The starting design was an antibody Fv directed at the FAD-binding domain of the electron transfer subunit of Bacillus anthracis dihydroorotate dehydrogenase B. It sat on a surface built mostly of strands.

Target: MQKQNMIVVNQKEIAKNIYELVLQGTLVQQMNEPGQFVHIKVAEGIAPLLRRPISICNVDQEKNEFTMLYRAEGQGTKTLATRKQGEMVDVLGPLGHGFPV

Starting design: VH: EVQLVESGGGLVQPGGSLRLSCAASGFTLNFVIINWVRQAPGKGLEWVGEITILGDDVTTHYAESVKGRFTISRDDSKNSLYLQMNSLKTEDTAVYYCARQRLNIENYPGNDGNLGPWGQGTTVTVSS VL: DIVMTQTPLSLSVTPGQPASISCKSSQSLVTDSGKQRLNWVLQKPGQSPQRLIYEVSNRASGVPDRFSGSGSGTDFTLKISRVEAEDVGVYYCMQTTGNSTFGQGTKLEIK

Structure prediction before any mutation:
């Protein structure tokens, strides 16, 4: 488990209030299974409550990219949904065990 | 082959309950939106509700006409969804479909880009 | 809920001729992201519904290019450039911006 500032590759709304966010960074090499999750920092500061658990949807270790899907309902995730290509996102993980595929 | 199959329809009296099933094959019920849609005899399509599954984040929404009476749930062990219908009214008489809503996820295995499938439907008749 | 109004409710078309179906919403379907979640669905006689168009103008896989969708805000159109016998059925517009709602349907027949 590791903390890394990862680069936004792409973000788009794929359904009502549901966003697909693709992030790039070497942390992806530690992501072994789809369905693990990460803690995403959604507000400034250092308190643990400033992070949200979000499931890993897909992993591409060749590109150092992973995809997450999340619902933008709270203030923090609504702020996350404004991130654009090239911006940085603070990621803590990977966490948990993967889903059966 | 990606498939949804509805079952559990039948004849029930007003005020009764019935549980419909929607069994998925060829894809896993994860990172999807599944809709329940109904069609009364001789009428058009009416959305009933949806379940959205994003890993551990599971949410449901319902049409106002069924809110409080209908509940969508899932059984991961059977790759299936249920529509629990309580306090049934004659107006609930319809063919009920489940349908996968398209999510345009670029980097997700199994994303075929199509809306699909709709099931074949199961008939619910609410009559005295 | 957003009300979807289709016109006409019935359409009889000679094979090879164009057809056009209008769909109007009671409020704008433009989201904060700029997307418009307006879909077109076809129900052929005796069959389950099938999607034709998503996000206003994108054809679903396997849908012939004679089908096209257009529109913005509250006004949307489905066009069939050359109607074929297999196109018979009921066409519905559907929005998923809020709780999903359907138009009343437009029955297309061959004359």
């Amino acid at each position: 488990m590791q903390k890394q500032n990862m680069i936004v590759v792409n973000q788009k709304e794929i359904a009502k209030n549901i966003y697909e966010l693709v992030l790039q960074g070497t942390l992806v090499q530690q992501m072994n299974e789809p369905g693990q999750f990460v803690h995403i920092k959604v507000a400034e500061g250092i308190a643990p409550l400033l992070r949200r658990p979000i499931s890993i949807c897909n992993v591409d270790q060749e590109k150092n990219e992973f995809t997450m899907l999340y619902r933008a309902e709270g203030q923090g995730t609504k702020t996350l949904a404004t991130r654009k290509q090239g911006e940085m996102v603070d990621v803590l993980g990977p966490l948990g065990h993967g889903f059966p595929v | 082959e990606v498939q949804l199959v509805e079952s559990g329809g039948g004849l029930v009296q007003p005020g009764g309950s019935l549980r419909l099933s929607c069994a998925a094959s060829g894809f896993t019920l994860n990172f999807v939106i599944i809709n329940w849609v109904r069609q009364a005899p001789g009428k058009g399509l009416e959305w009933v509700g949806e379940i959205t599954i994003l890993g551990d984040d599971v949410t449901t929404h319902y049409a106002e006409s069924v809110k409080g009476r209908f509940t969508i749930s899932r059984d991961d062990s059977k790759n299936s969804l249920y529509l629990q219908m309580n306090s049934l009214k004659t107006e609930d008489t319809a063919v009920y479909y489940c349908a996968r809503q398209r999510l345009n996820i670029e980097n997700y295995p199994g994303n075929d880009g199509n809306l699909g499938p709709w099931g074949q439907g199961t008939t619910v008749t609410v009559s005295s | 809920d957003i009300v979807m109004t289709q016109t006409p409710l019935s359409l009889s078309v000679t094979p090879g001729q164009p057809a056009s179906i209008s769909c109007k919403s009671s409020q704008s379907l433009v989201t904060d992201s700029g997307k418009q979640r307006l879909n077109w669905v076809l129900q052929k006689p005796g069959q389950s519904p099938q999607r034709l168009i998503y996000e206003v103008s994108n054809r679903a896989s396997g849908v012939p290019d004679r089908f096209s969708g257009s529109g913005s805000g509250t006004d949307f159109t489905l066009k069939i450039s050359r109607v074929e016998a297999e196109d018979v059925g009921v066409y519905y517009c559907m929005q998923t911006t809020g709780n999903s709602t359907f138009g009343q349907g437009t029955k297309l027949e061959i004359k």

Numbering is sequential along each chain. VH Phe31, Leu54 and Ile105 gathered around target Leu69, while VH Asp57 and Thr59 held target Arg71. VH Glu106 formed a salt bridge with target Lys12, and VL Arg37 met target Glu13 and Ala15. All structures here were modeled, and every binding outcome is a prediction drawn from them, not a measurement.

## Round 1: VH D56I

D56I, in CDR-H2, gave a far better predicted binder. The aspartate had only grazed target Ser55. Isoleucine packed against target Phe37 and Pro53 and made a backbone hydrogen bond to Ser55. That nonpolar patch probably suited a hydrocarbon much better than a charge. This variant became the template, the design on which further changes were made.

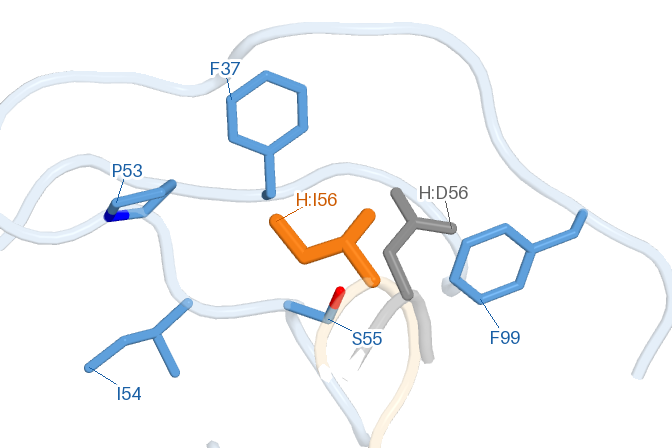
VH D56I, with the old side chain gray, the new one orange, and target residues including Phe37, Pro53 and Ser55 blue. In every panel, a dashed line is a polar contact in that particular model; the description keeps to bonds found in a majority of the models.

## Round 2: VL S33M

S33M, in CDR-L1, was predicted to be neutral. Methionine rested against target Glu13, which serine had only brushed, but VL Arg37 lost its salt bridge to that residue. The effects may have cancelled, and serine stayed.

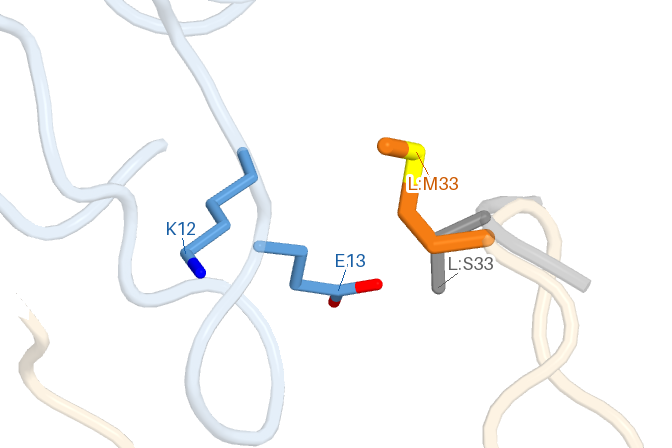
VL S33M beside target Lys12 and Glu13.

## Round 3: VL N99E

N99E, in CDR-L3, scored about level with the template and was set aside. Asparagine had scarcely reached target Lys16, and glutamate found no lasting partner despite its complementary charge. VL Arg37 traded its salt bridge with target Glu13 for a hydrogen bond to the target's Ile14 backbone.

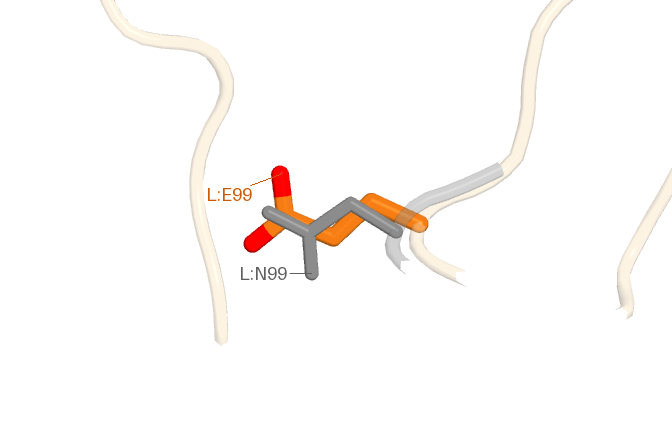
VL N99E, with no target residue near enough to draw.

## Round 4: VH L54I

L54I, in CDR-H2, made a poorer predicted binder. Leucine had touched target Ile18, Leu69 and Tyr70. Isoleucine missed Ile18, and nearby VH Ile56 lost its packing against target Phe37. Moving the side chain's branch closer to the backbone apparently spoiled the fit.

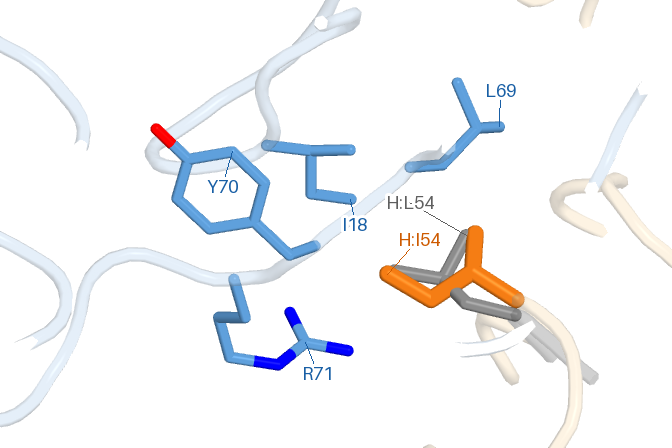
VH L54I among target Ile18, Leu69, Tyr70 and Arg71.

## Round 5: VH L54Y

L54Y was predicted to be strongly deleterious. The variant could not be placed reliably on the target, so its contacts are unknown. A tyrosine ring may simply have been too large for the space leucine filled.

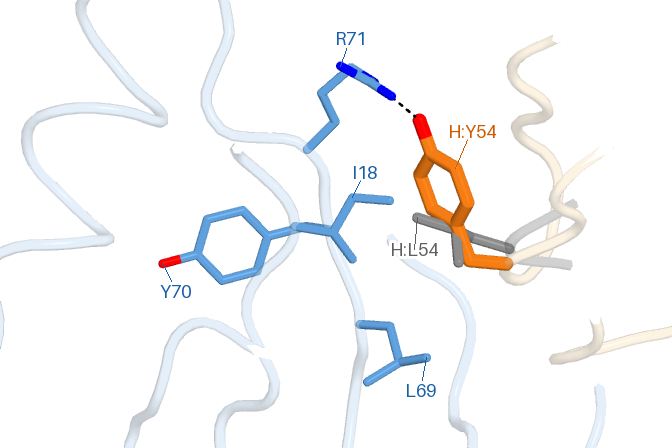
VH L54Y with target Ile18, Leu69, Tyr70 and Arg71.

## Round 6: VH N104V

N104V, in CDR-H3, left predicted binding essentially unchanged. Asparagine had skimmed target Lys12, Ile14 and Glu20, whereas valine made no consistent contact. VH Asn107 also lost hydrogen bonds to target Glu20 and Asn58, at no evident cost. The template was kept.

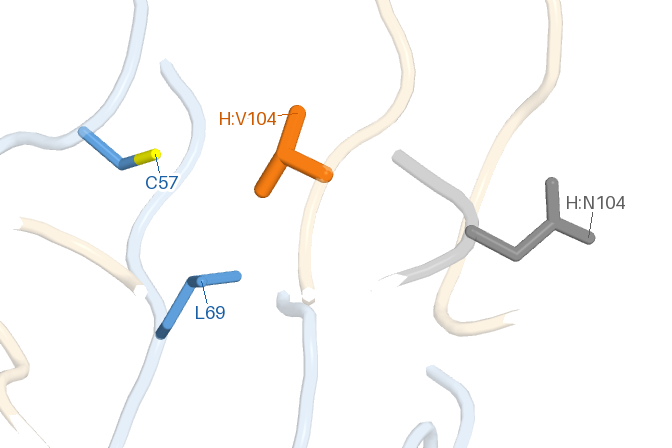
VH N104V near target Cys57 and Leu69, with the old binder overlaid on the new pose.

## Round 7: VH E106Q

The prediction for E106Q, in CDR-H3, was neutral. Glutamine kept the backbone hydrogen bond to target Glu20 but gave up the packing and salt bridge with target Lys12. This suggested that glutamate's ion pair brought little net benefit, as often happens when water competes for the charges.

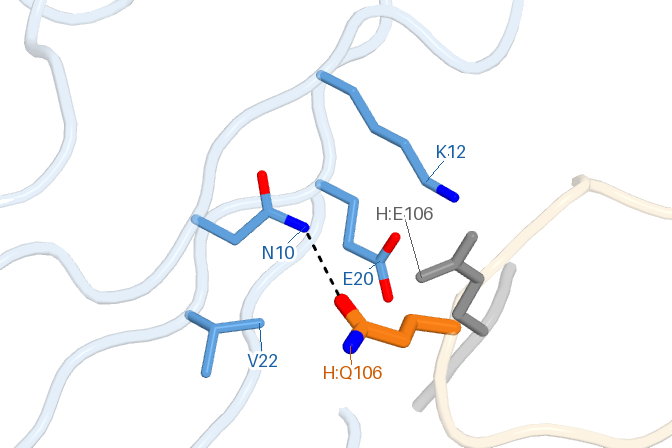
VH E106Q alongside target Asn10, Lys12, Glu20 and Val22.

## Round 8: VH I56Y

I56Y scored below the template. Tyrosine retained the contacts with target Phe37 and Ser55 and added a hydrogen bond to the target's Gly35 backbone, but no longer lay against Pro53. Covering both nonpolar residues seemed to be worth more than the extra bond, and isoleucine remained.

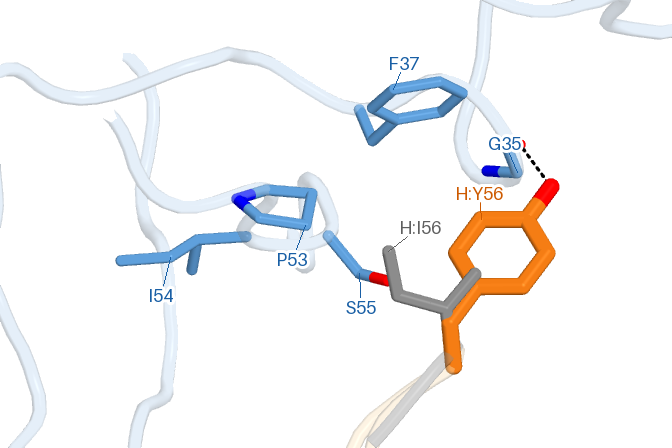
VH I56Y with target Gly35, Phe37, Pro53 and Ser55.

## Round 9: VH F31N

F31N, in CDR-H1, was predicted to be deleterious. The ring had spanned target Ser55, Cys57 and Leu69, while asparagine reached only Leu69. VH Ile56, Asn107 and Pro109 also lost packing, although VH Ile105 gained some. The large nonpolar side chain probably helped seat the neighboring loops.

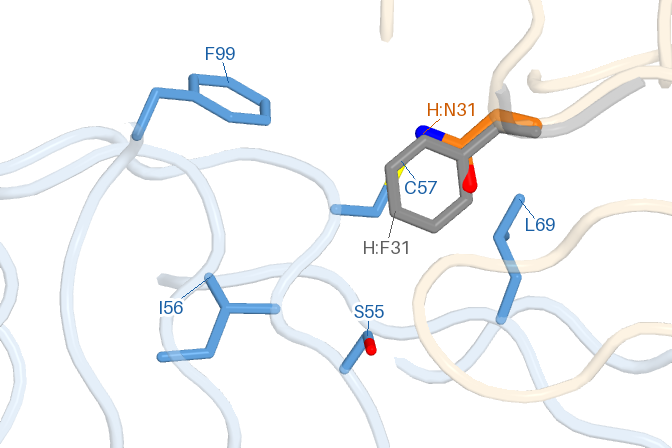
VH F31N facing target Ser55, Cys57 and Leu69.

## Round 10: VH E106K

E106K was about as good a predicted binder as the template. Reversing the charge removed the contacts with target Lys12, while the backbone hydrogen bond to target Glu20 survived. VH Asn107 lost its hold on target Glu20 and Thr67. Glutamate again looked dispensable, but it stayed.

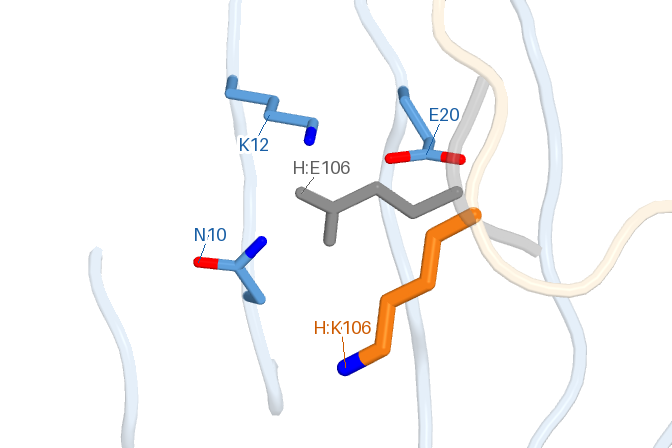
VH E106K near target Asn10, Lys12 and Glu20.

## Round 11: VH N107T

N107T, in CDR-H3, was predicted to be neutral and was not kept. Asparagine had hydrogen-bonded to target Glu20 and Asn58 and leaned on Thr67. Threonine merely packed against Asn58, a contact that VH Pro109 lost. Those hydrogen bonds apparently added little overall.

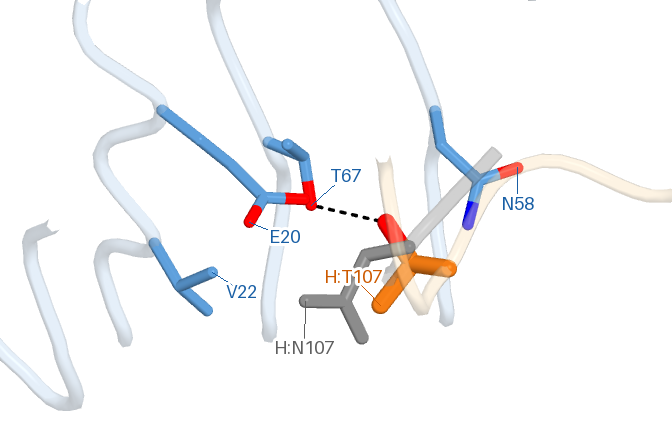
VH N107T among target Glu20, Val22, Asn58 and Thr67.

## Round 12: VH L54V

L54V scored far below the template. Valine still touched target Ile18 and Leu69 but fell short of Tyr70. Together with the isoleucine and tyrosine results, this suggested that the site needed leucine's particular length and shape as well as its hydrophobicity.

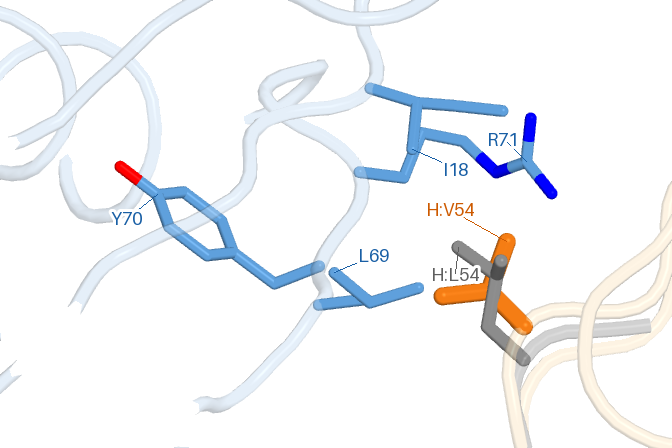
VH L54V beside target Ile18, Leu69, Tyr70 and Arg71.

## Round 13: VH Y108T

With Y108T, in CDR-H3, predicted binding hardly moved. Tyrosine had rested on target Cys57, and the smaller threonine had no stable contact. The ring appeared to contribute little, though the template retained it.

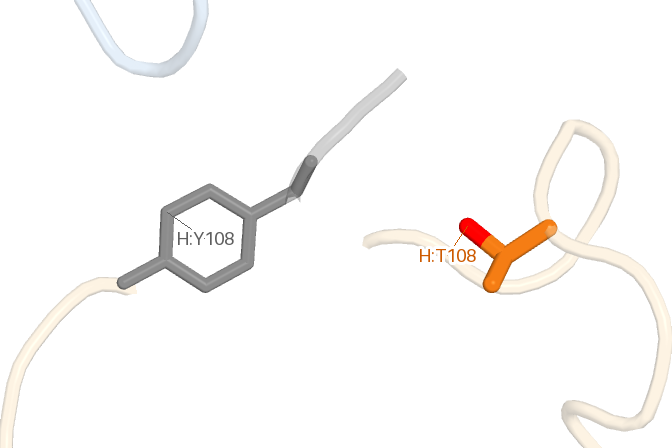
VH Y108T, with the old binder overlaid on the new pose and no target residue close enough to show.

## Round 14: VH E106G

E106G scored on a par with the template and was left behind. Removing the side chain cost the salt bridge, but glycine made backbone hydrogen bonds to both target Lys12 and Glu20. VH Asn107 lost its hydrogen bonds, another hint that this loop tolerated rearranged polar contacts.

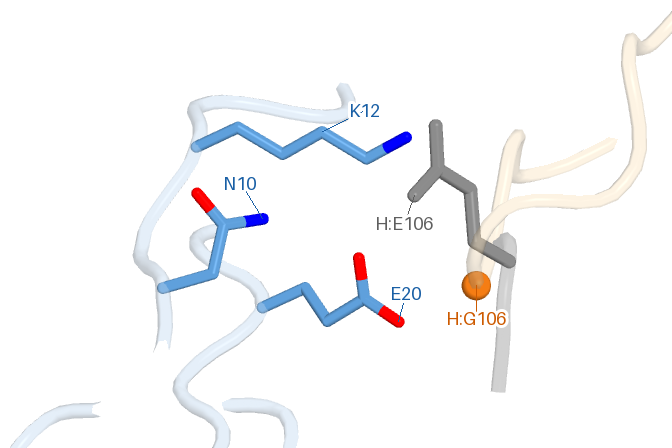
VH E106G with target Asn10, Lys12 and Glu20.

## Round 15: VH T52D

T52D, in CDR-H2, yielded a poorer predicted binder. Threonine had packed against target Arg71, and aspartate formed a salt bridge with it instead. Stripping water from the new charge may have cost more than the pairing returned. VH Glu106 also came close to the like-charged target Glu20, possibly adding to the penalty.

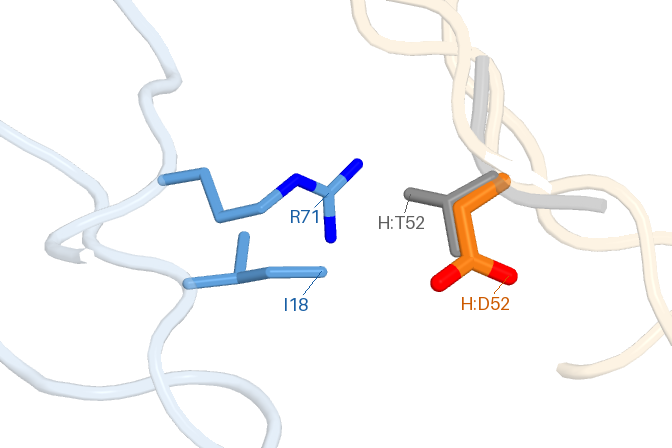
VH T52D next to target Ile18 and Arg71.

## Round 16: VH E106D

E106D was predicted to be beneficial and entered the template. Aspartate kept the salt bridge to target Lys12 and the backbone hydrogen bond to Glu20, yet lost the packing on Lys12 and sat near Glu20's negative charge. These contacts do not explain the gain. Since glutamine, lysine and glycine all matched glutamate, one possibility is that the ion pair paid off only with a shorter, less flexible side chain.

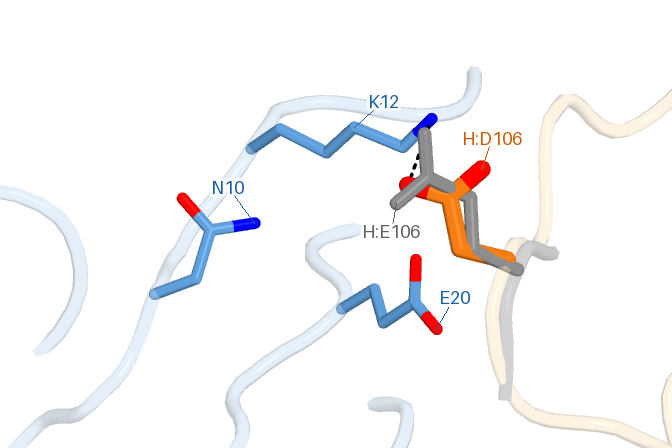
VH E106D alongside target Asn10, Lys12 and Glu20.

## Round 17: VL R37F

R37F, in CDR-L1, scored above the updated template and was kept. Arginine had touched target Ala15 and held Glu13 through a salt bridge and a hydrogen bond to its backbone. Phenylalanine instead lay along target Glu13, Ile14, Ala15 and Lys16, and VL Thr31 gained packing against Glu13. The broader coverage probably outweighed the lost polar bonds.

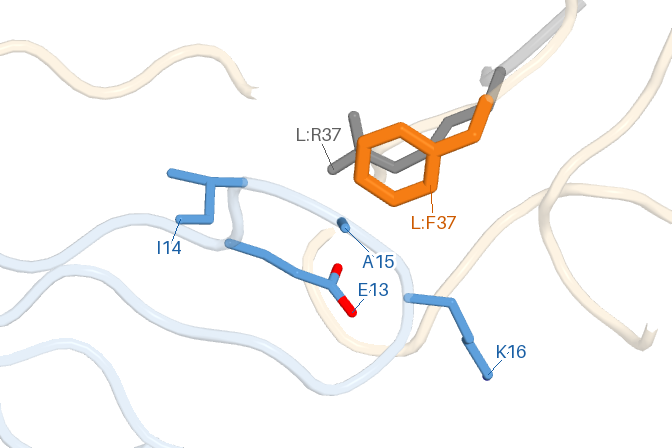
VL R37F beside target Glu13, Ile14, Ala15 and Lys16.

## The resulting design

The best design combined VH D56I, VH E106D and VL R37F, and was a far better predicted binder than the start.

Final design: VH: EVQLVESGGGLVQPGGSLRLSCAASGFTLNFVIINWVRQAPGKGLEWVGEITILGIDVTTHYAESVKGRFTISRDDSKNSLYLQMNSLKTEDTAVYYCARQRLNIDNYPGNDGNLGPWGQGTTVTVSS VL: DIVMTQTPLSLSVTPGQPASISCKSSQSLVTDSGKQFLNWVLQKPGQSPQRLIYEVSNRASGVPDRFSGSGSGTDFTLKISRVEAEDVGVYYCMQTTGNSTFGQGTKLEIK

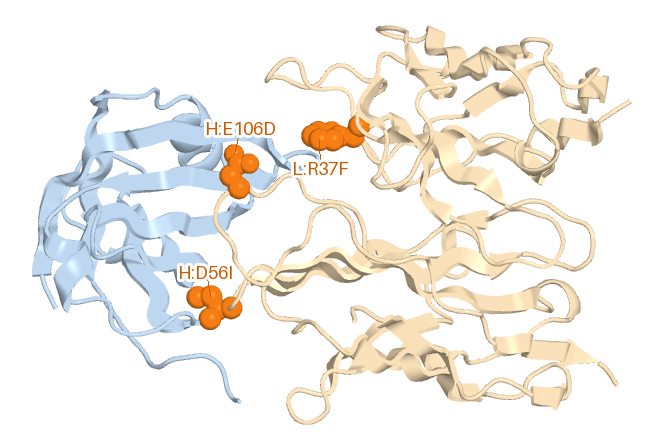
The whole final complex, with the target pale blue, the binder pale orange, and side chains that differ from the start as orange spheres.

Against this target, the predictions favor well-fitted nonpolar packing above all. That means phenylalanine at VH 31 over target Ser55, Cys57 and Leu69; leucine at VH 54 against target Ile18, Leu69 and Tyr70; isoleucine at VH 56 on target Phe37 and Pro53; and phenylalanine at VL 37 along target Glu13 to Lys16. They also prefer a short acidic side chain at VH 106, near target Lys12. VH 104, 107 and 108 and VL 33 and 99 each tolerated the one change tried.

The predictions argue against reshaping VH Leu54, making VH 31 small and polar, putting aspartate or tyrosine at VH 56, and replacing VH Thr52 with aspartate. A new salt bridge or hydrogen bond should not be expected to make up for lost packing at these positions.